# Reading a minibinder's interface with a *Mesorhizobium* DUF4102 protein

The starting design is a helical minibinder of 94 residues, set against a DUF4102 domain-containing protein from *Mesorhizobium* sp. The target sequence may represent one domain of that protein.

Starting design: QDFFLNFKSEDGKIVRSILSLLKDVKSIKDKQKIIKAIVEYYGLSRKDIISLKSYAQFYVQYLIDNGDDDDNYEERIDSYDDIADLIYIYLKNN

Target: MPLTDSACRAAKAENASKKLSDGGGLYLYVPPTGSKAWRMNYRFGGKQKTLSFGPYPRVTLADARALRENAKRALADGVDPAMIKGKTATGRMTASKPLPASGTPDRSRHGFPPMPSGC

This is the structural model for those sequences.
Amino acid sequence: MPLTDSACRAAKAENASKKLSDGGGLYLYVPPTGSKAWRMNYRFGGKQKTLSFGPYPRVTLADARALRENAKRALADGVDPAMIKGKTATGRMTASKPLPASGTPDRSRHGFPPMPSGC
Amino acid sequence: QDFFLNFKSEDGKIVRSILSLLKDVKSIKDKQKIIKAIVEYYGLSRKDIISLKSYAQFYVQYLIDNGDDDDNYEERIDSYDDIADLIYIYLKNN
Repeated sequence: MPLTDSACRAAKAENASKKLSDGGGLYLYVPPTGSKAWRMNYRFGGKQKTLSFGPYPRVTLADARALRENAKRALADGVDPAMIKGKTATGRMTASKPLPASGTPDRSRHGFPPMPSGC
Repeated sequence: QDFFLNFKSEDGKIVRSILSLLKDVKSIKDKQKIIKAIVEYYGLSRKDIISLKSYAQFYVQYLIDNGDDDDNYEERIDSYDDIADLIYIYLKNN
């Protein structure tokens, strides 16, 4: 069944995350922290991928559905919707993500945030 | 100051150990016992445990941003989400 606004608002997770599906790969991720977020699973070029559409309720159910439809249109045109989403609205962002490990999550060797910032 | 590493290599090793230990575990109670055992085995401080949670959350975002040609992709996202959730619950209860 498709989600309703009240289902999104009322959703809670106590001991493990829930994924509340709205179809077409779109779901609301509901962690025990209460920080709900929209994700969309899809396939492109033989790969499984996920879009992150942002937090609920700032991104409403209606907003998430519109974003899903935009992603579907890109897919129908043979375009990976992640390539469109990877740019800022202004186009100023470089190809790399702001996350430190846009390539590799585990850099073994060196200590980490070693310097808890006392500096 | 060196910011090129946001996470220690130990964080990745510990999270992968948790993932391996959780592989065949179904009950939330047993999953929490594994988190507790890891904390005790490595002598982790609260700050270390928070770092592990952040690592798991970061890795989920990494998988989201990059995708994967592995049929296990959705399961891997779920697994790292689960680790972050278990650590969160551990921190809340301890």

Nothing here is measured in a lab: the structures are computed, and each effect is judged by a score for the predicted interface.

The binder lays helix 5 across the target's strands and neighboring loops. Binder Y73 rests on target Q48, K49 and T50, and binder E74 hydrogen-bonds to target N41. Binder D78 and D81 form salt bridges with target K19 and R39, respectively. Farther along, binder D85 hydrogen-bonds to target S17, and binder Y88 and I89 lean on target P32. Helix 4 and the loop after it add further contacts.

Each step mutates the working design, the best binder so far, and is compared with it.

## Step 1

What does L5R+Q61E+Y62L+D85R do, with mutations in helices 1, 4 and 5?

Result: It is predicted to be very harmful and is dropped. Beforehand, binder L5 touches target F112, binder Y62 touches target G103 and T104, and binder Q61 has no steady partner. Binder D85 hydrogen-bonds to target S17 and its backbone. The variant has no reliable placement. Arginine cannot accept hydrogen bonds as aspartate does, which makes D85R a suspect, though it is not tested alone.

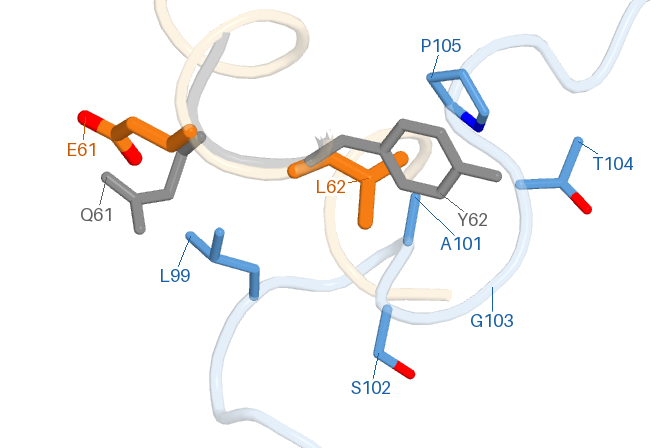
Y62L and Q61E near target G103 and T104, with old side chains in gray, new ones in orange and target residues in blue. Throughout, dashed lines are the polar contacts of just the one model drawn; the description keeps to bonds found in a majority of the models.

## Step 2

How does F7L+K8S+Y59R+Q61E fare, in an early loop and helix 4?

Result: Predicted binding is reduced, so the working design stays. Binder K8 only grazes target G111 and P113, and the other mutated residues have no steady partners. These contacts do not explain why the variant's placement becomes uncertain.

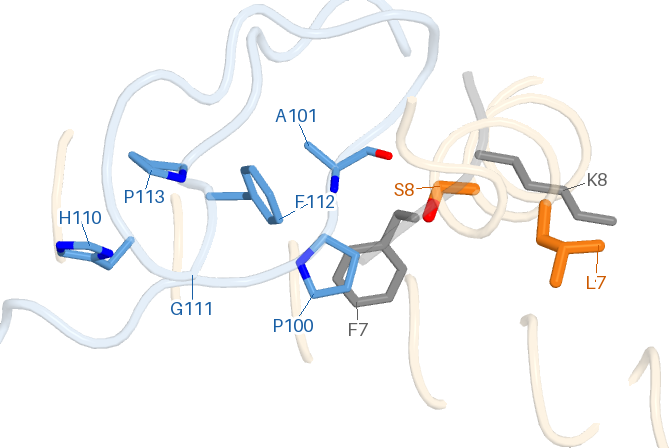
K8S and F7L beside target G111, F112 and P113.

## Step 3

What follows from N6D+Y73F, in helices 1 and 5?

Result: The pair is predicted to be deleterious and is set aside. Binder N6 has no steady contact, while binder Y73 hydrogen-bonds to target T50 and its backbone. Phenylalanine keeps the ring but lacks the hydroxyl, and the variant cannot be placed confidently. The hydroxyl may matter in this particular arrangement, but N6D could also be responsible.

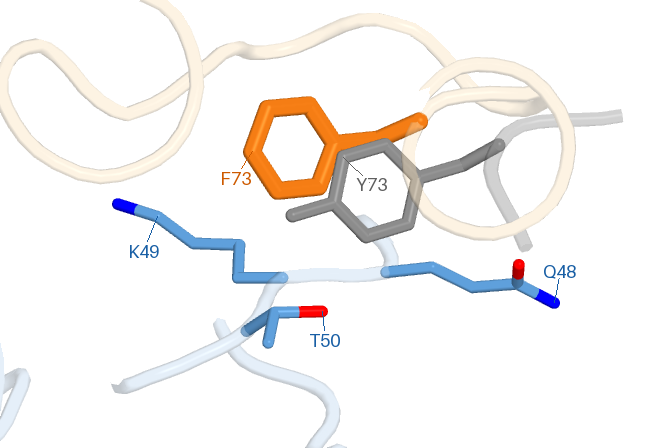
Y73F next to target Q48, K49 and T50.

## Step 4

What is the effect of L5E+I64D, in helices 1 and 4?

Result: The variant is far inferior by the score and is discarded. Binder L5 lies against target F112, and binder I64 against target R39 and T50. Both become acidic, and no dependable pose emerges. Even beside an arginine, a short carboxylate may be a poor substitute for isoleucine's nonpolar bulk, although the two mutations are not separated.

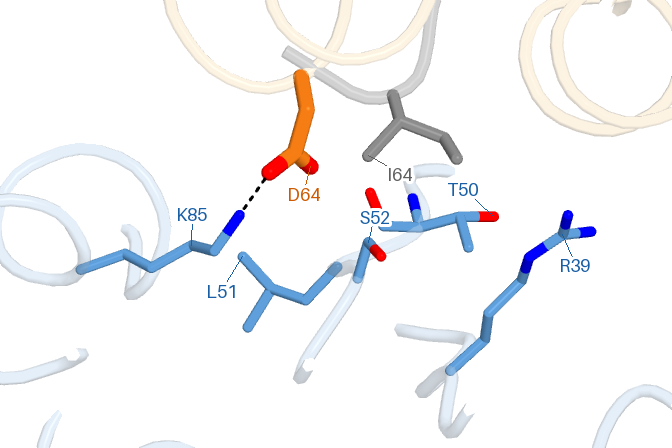
I64D near target R39, T50 and S52.

## Step 5

What does E74F do in helix 5?

Result: Predicted binding is greatly improved, and E74F enters the working design. The glutamate touches and hydrogen-bonds to target N41. Phenylalanine gives up that bond but spreads over target N41, Q48 and K49, while its backbone hydrogen-bonds to Q48. As the pose shifts, binder D81 gains a salt bridge to target K19, and binder D70 replaces D69 against target K47.

This single mutation earns the credit. A broad ring probably suits the site because it can cover the flat amides and carbon stems of these polar side chains.

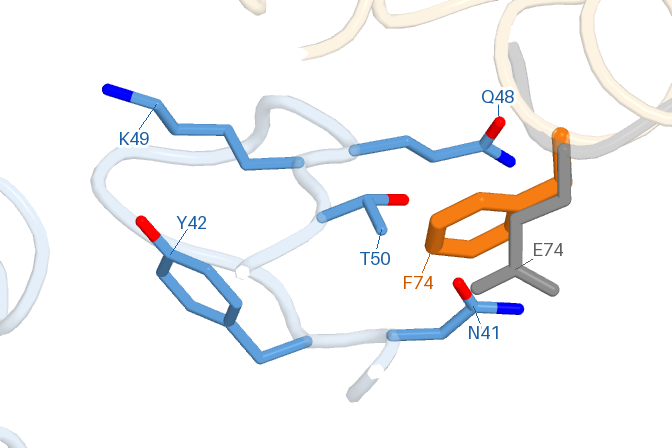
E74F among target N41, Q48 and K49.

## Step 6

How does F4Y+D68T+F74Q+I89N compare, spanning helices 1 and 5 and the loop before helix 5?

Result: The set is predicted to be strongly deleterious and is not kept. It removes the ring at binder position 74 and puts a polar group in place of binder I89, which rests on target N15 and P32. Binder D68 only brushes target K47, and binder F4 has no steady partner. The complex becomes uncertain. Losing the ring is a plausible cause, given step 5.

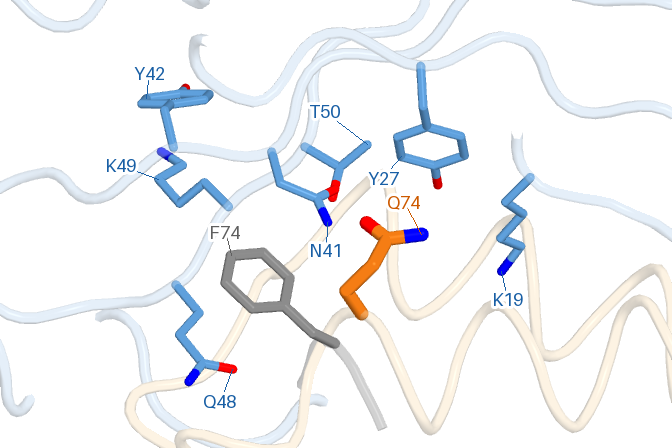
F74Q beside target N41, Q48 and K49.

## Step 7

What happens with Y59M+D81E, in helices 4 and 5?

Result: The pair is predicted to be helpful and is carried forward. Binder Y59 touches target F112 and M115, whereas the methionine has no steady contact at this stage. Binder E81 retains the aspartate's salt bridges to target K19 and R39 and its contact with target Y29.

The pose adjusts. Binder D68 gains a backbone bond with target Q48 as binder F74 loses one, and binder Y73 trades packing on target T50 for a hydrogen bond. Glutamate's extra reach may let the helix settle while keeping its charge partners, but either mutation could supply the gain.

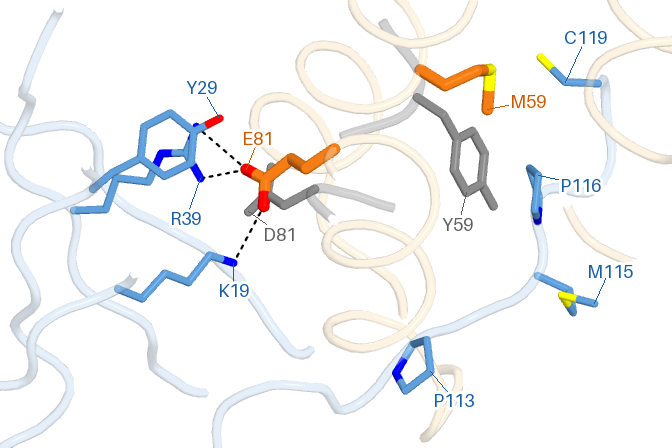
D81E and Y59M with target K19, Y29, R39 and M115.

## Step 8

What does E75D change in helix 5?

Result: It is predicted to be neutral, and the working design stands. Neither acid makes steady contact with the target. The pose moves, but shortening this side chain seems to matter little.

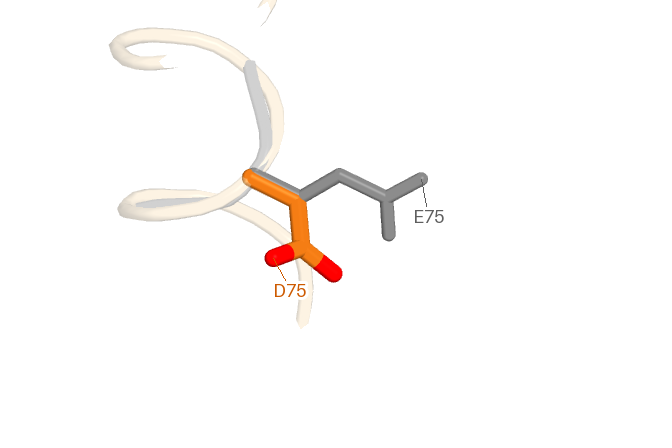
E75D, with no target residue close enough to draw.

## Step 9

How does Y73L+F74Y+E75R+Y80F fare, all within helix 5?

Result: The variant is superior by the score and becomes the working design. Binder Y74 keeps the ring against target N41 and Q48 and adds hydrogen bonds to the backbone of target Y42 and K49, presumably through its hydroxyl. Binder L73 loses the tyrosine's bonds to target T50 but still covers target Q48 and K49. The backbones of both binder residues now bond to target Q48.

Binder positions 75 and 80 have no steady partners before or after. In the shifted pose, binder Y62 reaches target F112 and M115. The bonds from Y74 are an attractive explanation, though no variant isolates them. A hydroxyl at binder position 73 is evidently dispensable in this setting.

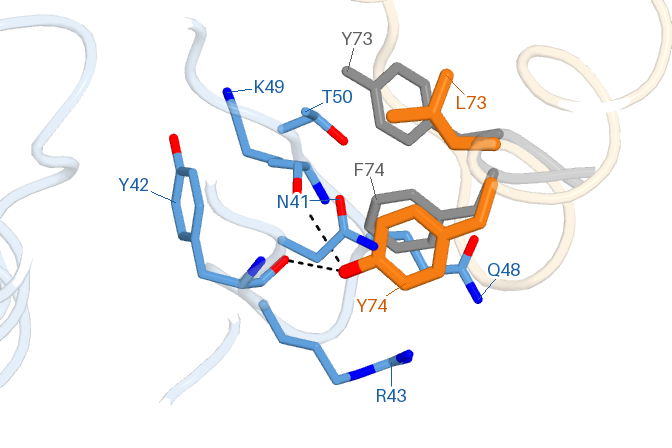
F74Y and Y73L against target N41, Y42, Q48, K49 and T50.

## Step 10

What comes of R16L+F58A+D78E+E81Y, in helices 2, 4 and 5?

Result: Predicted binding is sharply reduced, and the set is dropped. Binder R16 touches target G118 and C119, and binder F58 touches target F112. Binder D78 pairs with target K19, and binder E81 with both K19 and R39. D78E keeps its charge, but E81Y removes one and F58A strips away a ring. Either loss could help explain why no convincing pose remains.

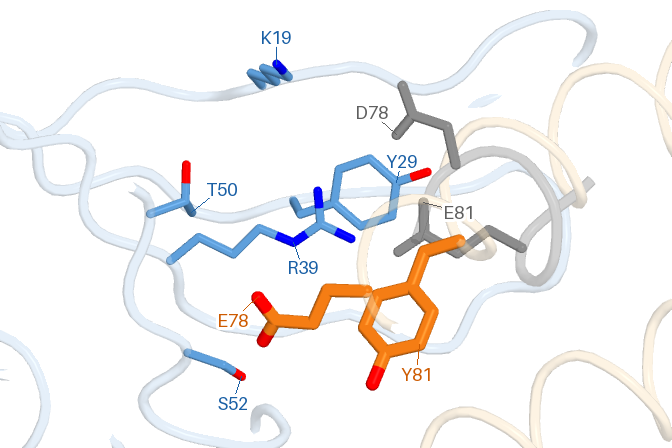
E81Y and D78E near target K19, Y29 and R39.

## Step 11

What does D68S do in the loop before helix 5?

Result: Predicted binding is essentially unchanged, so D68 stays. The aspartate rests on target K47, while the serine makes a backbone-to-backbone bond with target Q48. As the pose shifts, binder N66 gains a backbone bond to target K47, and binder D69 and Y74 lose theirs to target Q48. The loop appears to have several comparable ways of lying here.

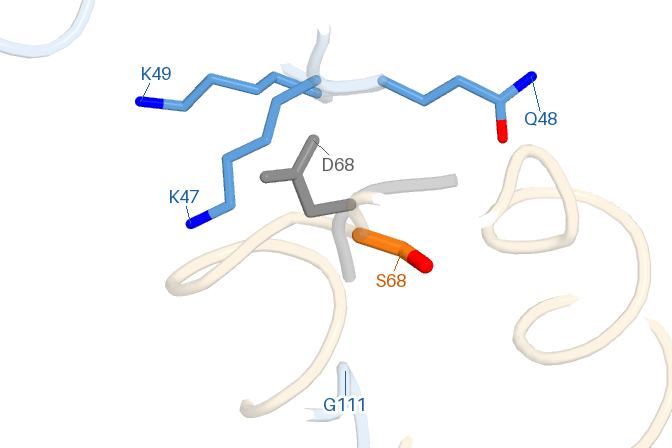
D68S beside target K47, Q48 and K49.

## Step 12

How does F4L+Q32E+D69E+N72E compare, in helices 1 and 3 and the loop before helix 5?

Result: It is predicted to be highly harmful and is discarded. Binder D69 bonds to target Q48 backbone to backbone. Binder Q32 and N72 merely skim target N15 and Q48, respectively, and binder F4 has no steady partner. The variant has no trustworthy pose. Added charge or an altered loop shape might be responsible, but the contacts leave this unresolved.

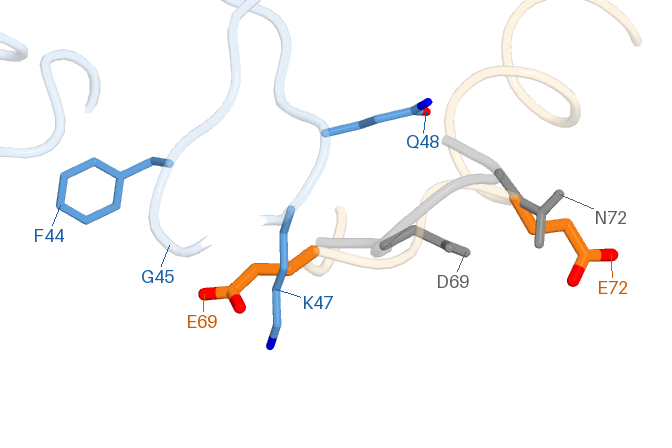
D69E and N72E near target K47 and Q48.

## Step 13

What is the effect of F4N in helix 1?

Result: It is predicted to be harmless but offers no gain, so F4 remains. Neither side chain holds a steady target contact. With a shift in pose, binder M59 meets target F112 and binder Y62 leaves target M115. The interface seems not to need a ring at binder position 4.

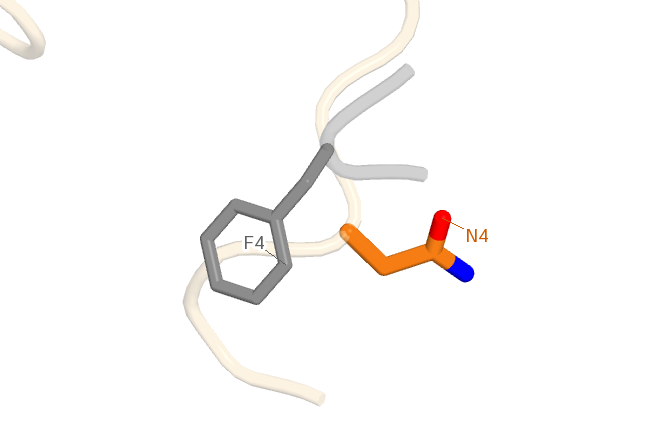
F4N, with no target residue near enough to show.

## Step 14

What follows from Y55I+Y88E, in helices 4 and 5?

Result: The pair is much inferior by the score and is left behind. Binder Y55 makes only glancing contact with target M115, whereas binder Y88 lies on target P32 and T33. The variant's position is uncertain. Glutamate is a poor match for proline's nonpolar ring, so Y88E is the likelier cause, though Y55I may contribute.

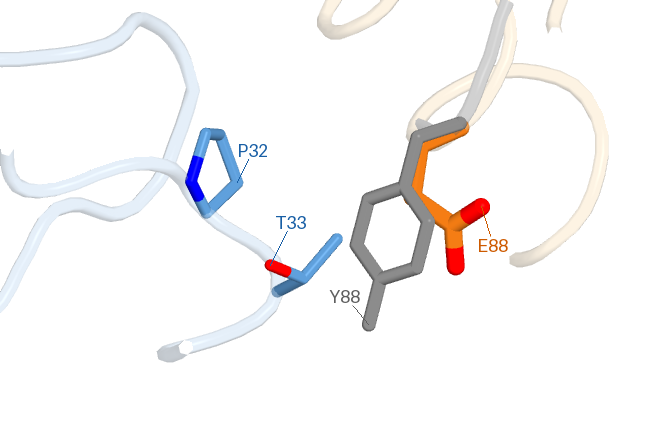
Y88E beside target P32 and T33.

## Step 15

What does L73R+D78G do in helix 5?

Result: Predicted binding is greatly reduced, and neither mutation is kept. Binder L73 covers target Q48 and K49, and binder D78 pairs with target K19. Neither replacement finds a steady partner. The pose shifts, and binder Y62 also loses target F112 and M115. Arginine may be repelled by target K49, while glycine removes a salt bridge and tends to loosen helices.

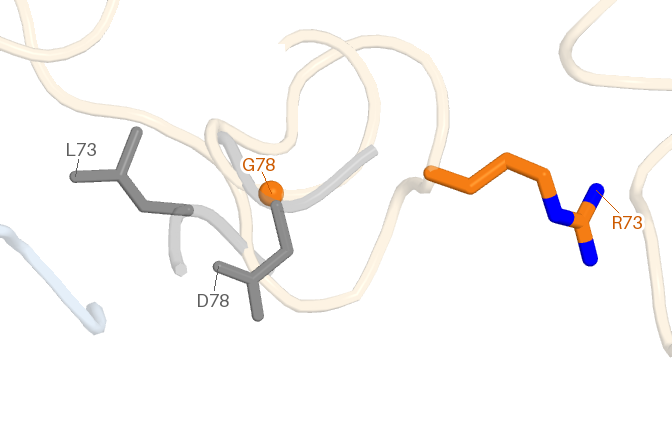
L73R and D78G, with no target residue close enough to draw.

## Step 16

How does Q1F+L5R fare, at the N terminus and in helix 1?

Result: The pair is predicted to be neutral, leaving the working design as it is. The pose shifts, but neither position has a steady partner before or after. L5R also appears in step 1, but it is not cleared of blame there, because binder L5 touches target F112 in the starting design.

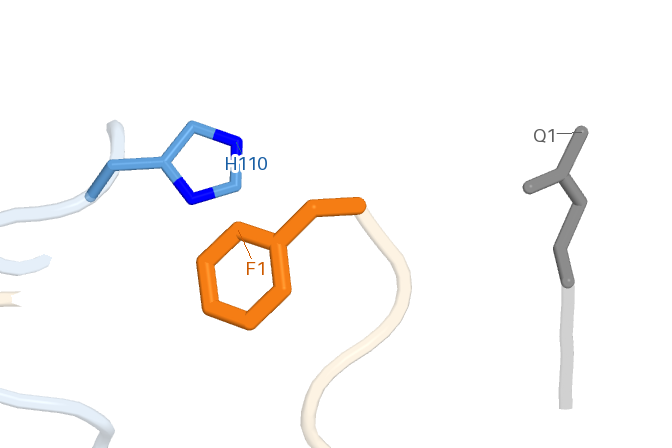
Q1F near target H110.

## Step 17

What happens with F3W+E81S+D85E+Y88R, in helices 1 and 5?

Result: The set is predicted to be severely deleterious and is dropped. Binder F3 has no steady contact. E81S removes the charge facing target K19 and R39, D85E lengthens the side chain bonded to target S17, and Y88R takes the ring off target P32 and T33. No reliable pose results, and the blame cannot be divided among them.

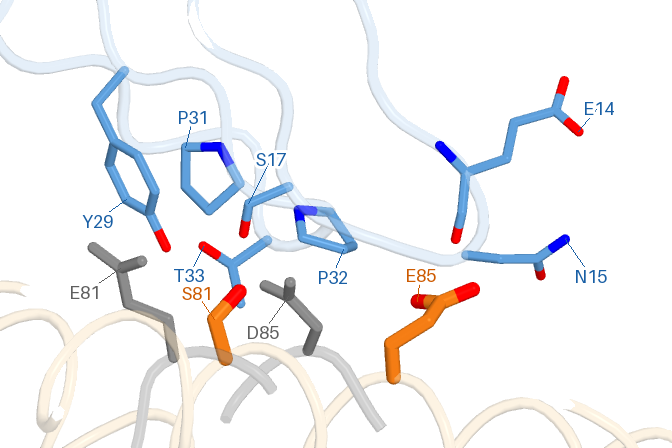
D85E and E81S with target S17, Y29 and P32.

## What the target wants

The best design comes from step 9 and carries Y59M+Y73L+E74Y+E75R+Y80F+D81E. Its interface is confidently modelled, and its predicted binding is greatly improved over the start.

Final design: QDFFLNFKSEDGKIVRSILSLLKDVKSIKDKQKIIKAIVEYYGLSRKDIISLKSYAQFMVQYLIDNGDDDDNLYRRIDSFEDIADLIYIYLKNN

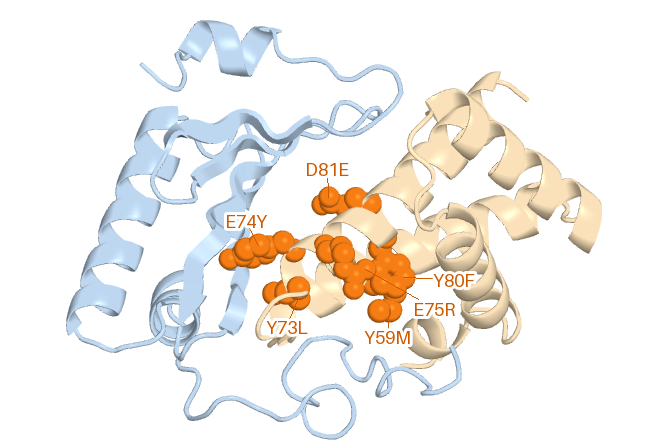
The final complex, with the target in pale blue, the binder in pale orange and side chains that differ from the start as orange spheres.

The predictions favor an interface built along helix 5. The clearest preference is for an aromatic ring at binder position 74, over target N41 and Q48, where tyrosine can also bond to the target's backbone. Beside it, binder position 73 accommodates leucine against target Q48 and K49.

Evidence from combined mutations favors acids at binder positions 78 and 81, facing target K19 and, for 81, R39. It also supports keeping binder D85 at target S17 and binder Y88 on target P32 and T33. Binder I64, against target R39 and T50, and binder F58 and Y62, against target F112, supply nonpolar contact. The preceding loop of helix 5 bonds to target R43 and Q48, largely through its backbone.

The predictions discourage removing those acids, replacing the contacting rings or I64 with small or charged side chains, and putting arginine at binder position 73. The mutations tried alone at binder positions 4, 68 and 75 make little predicted difference.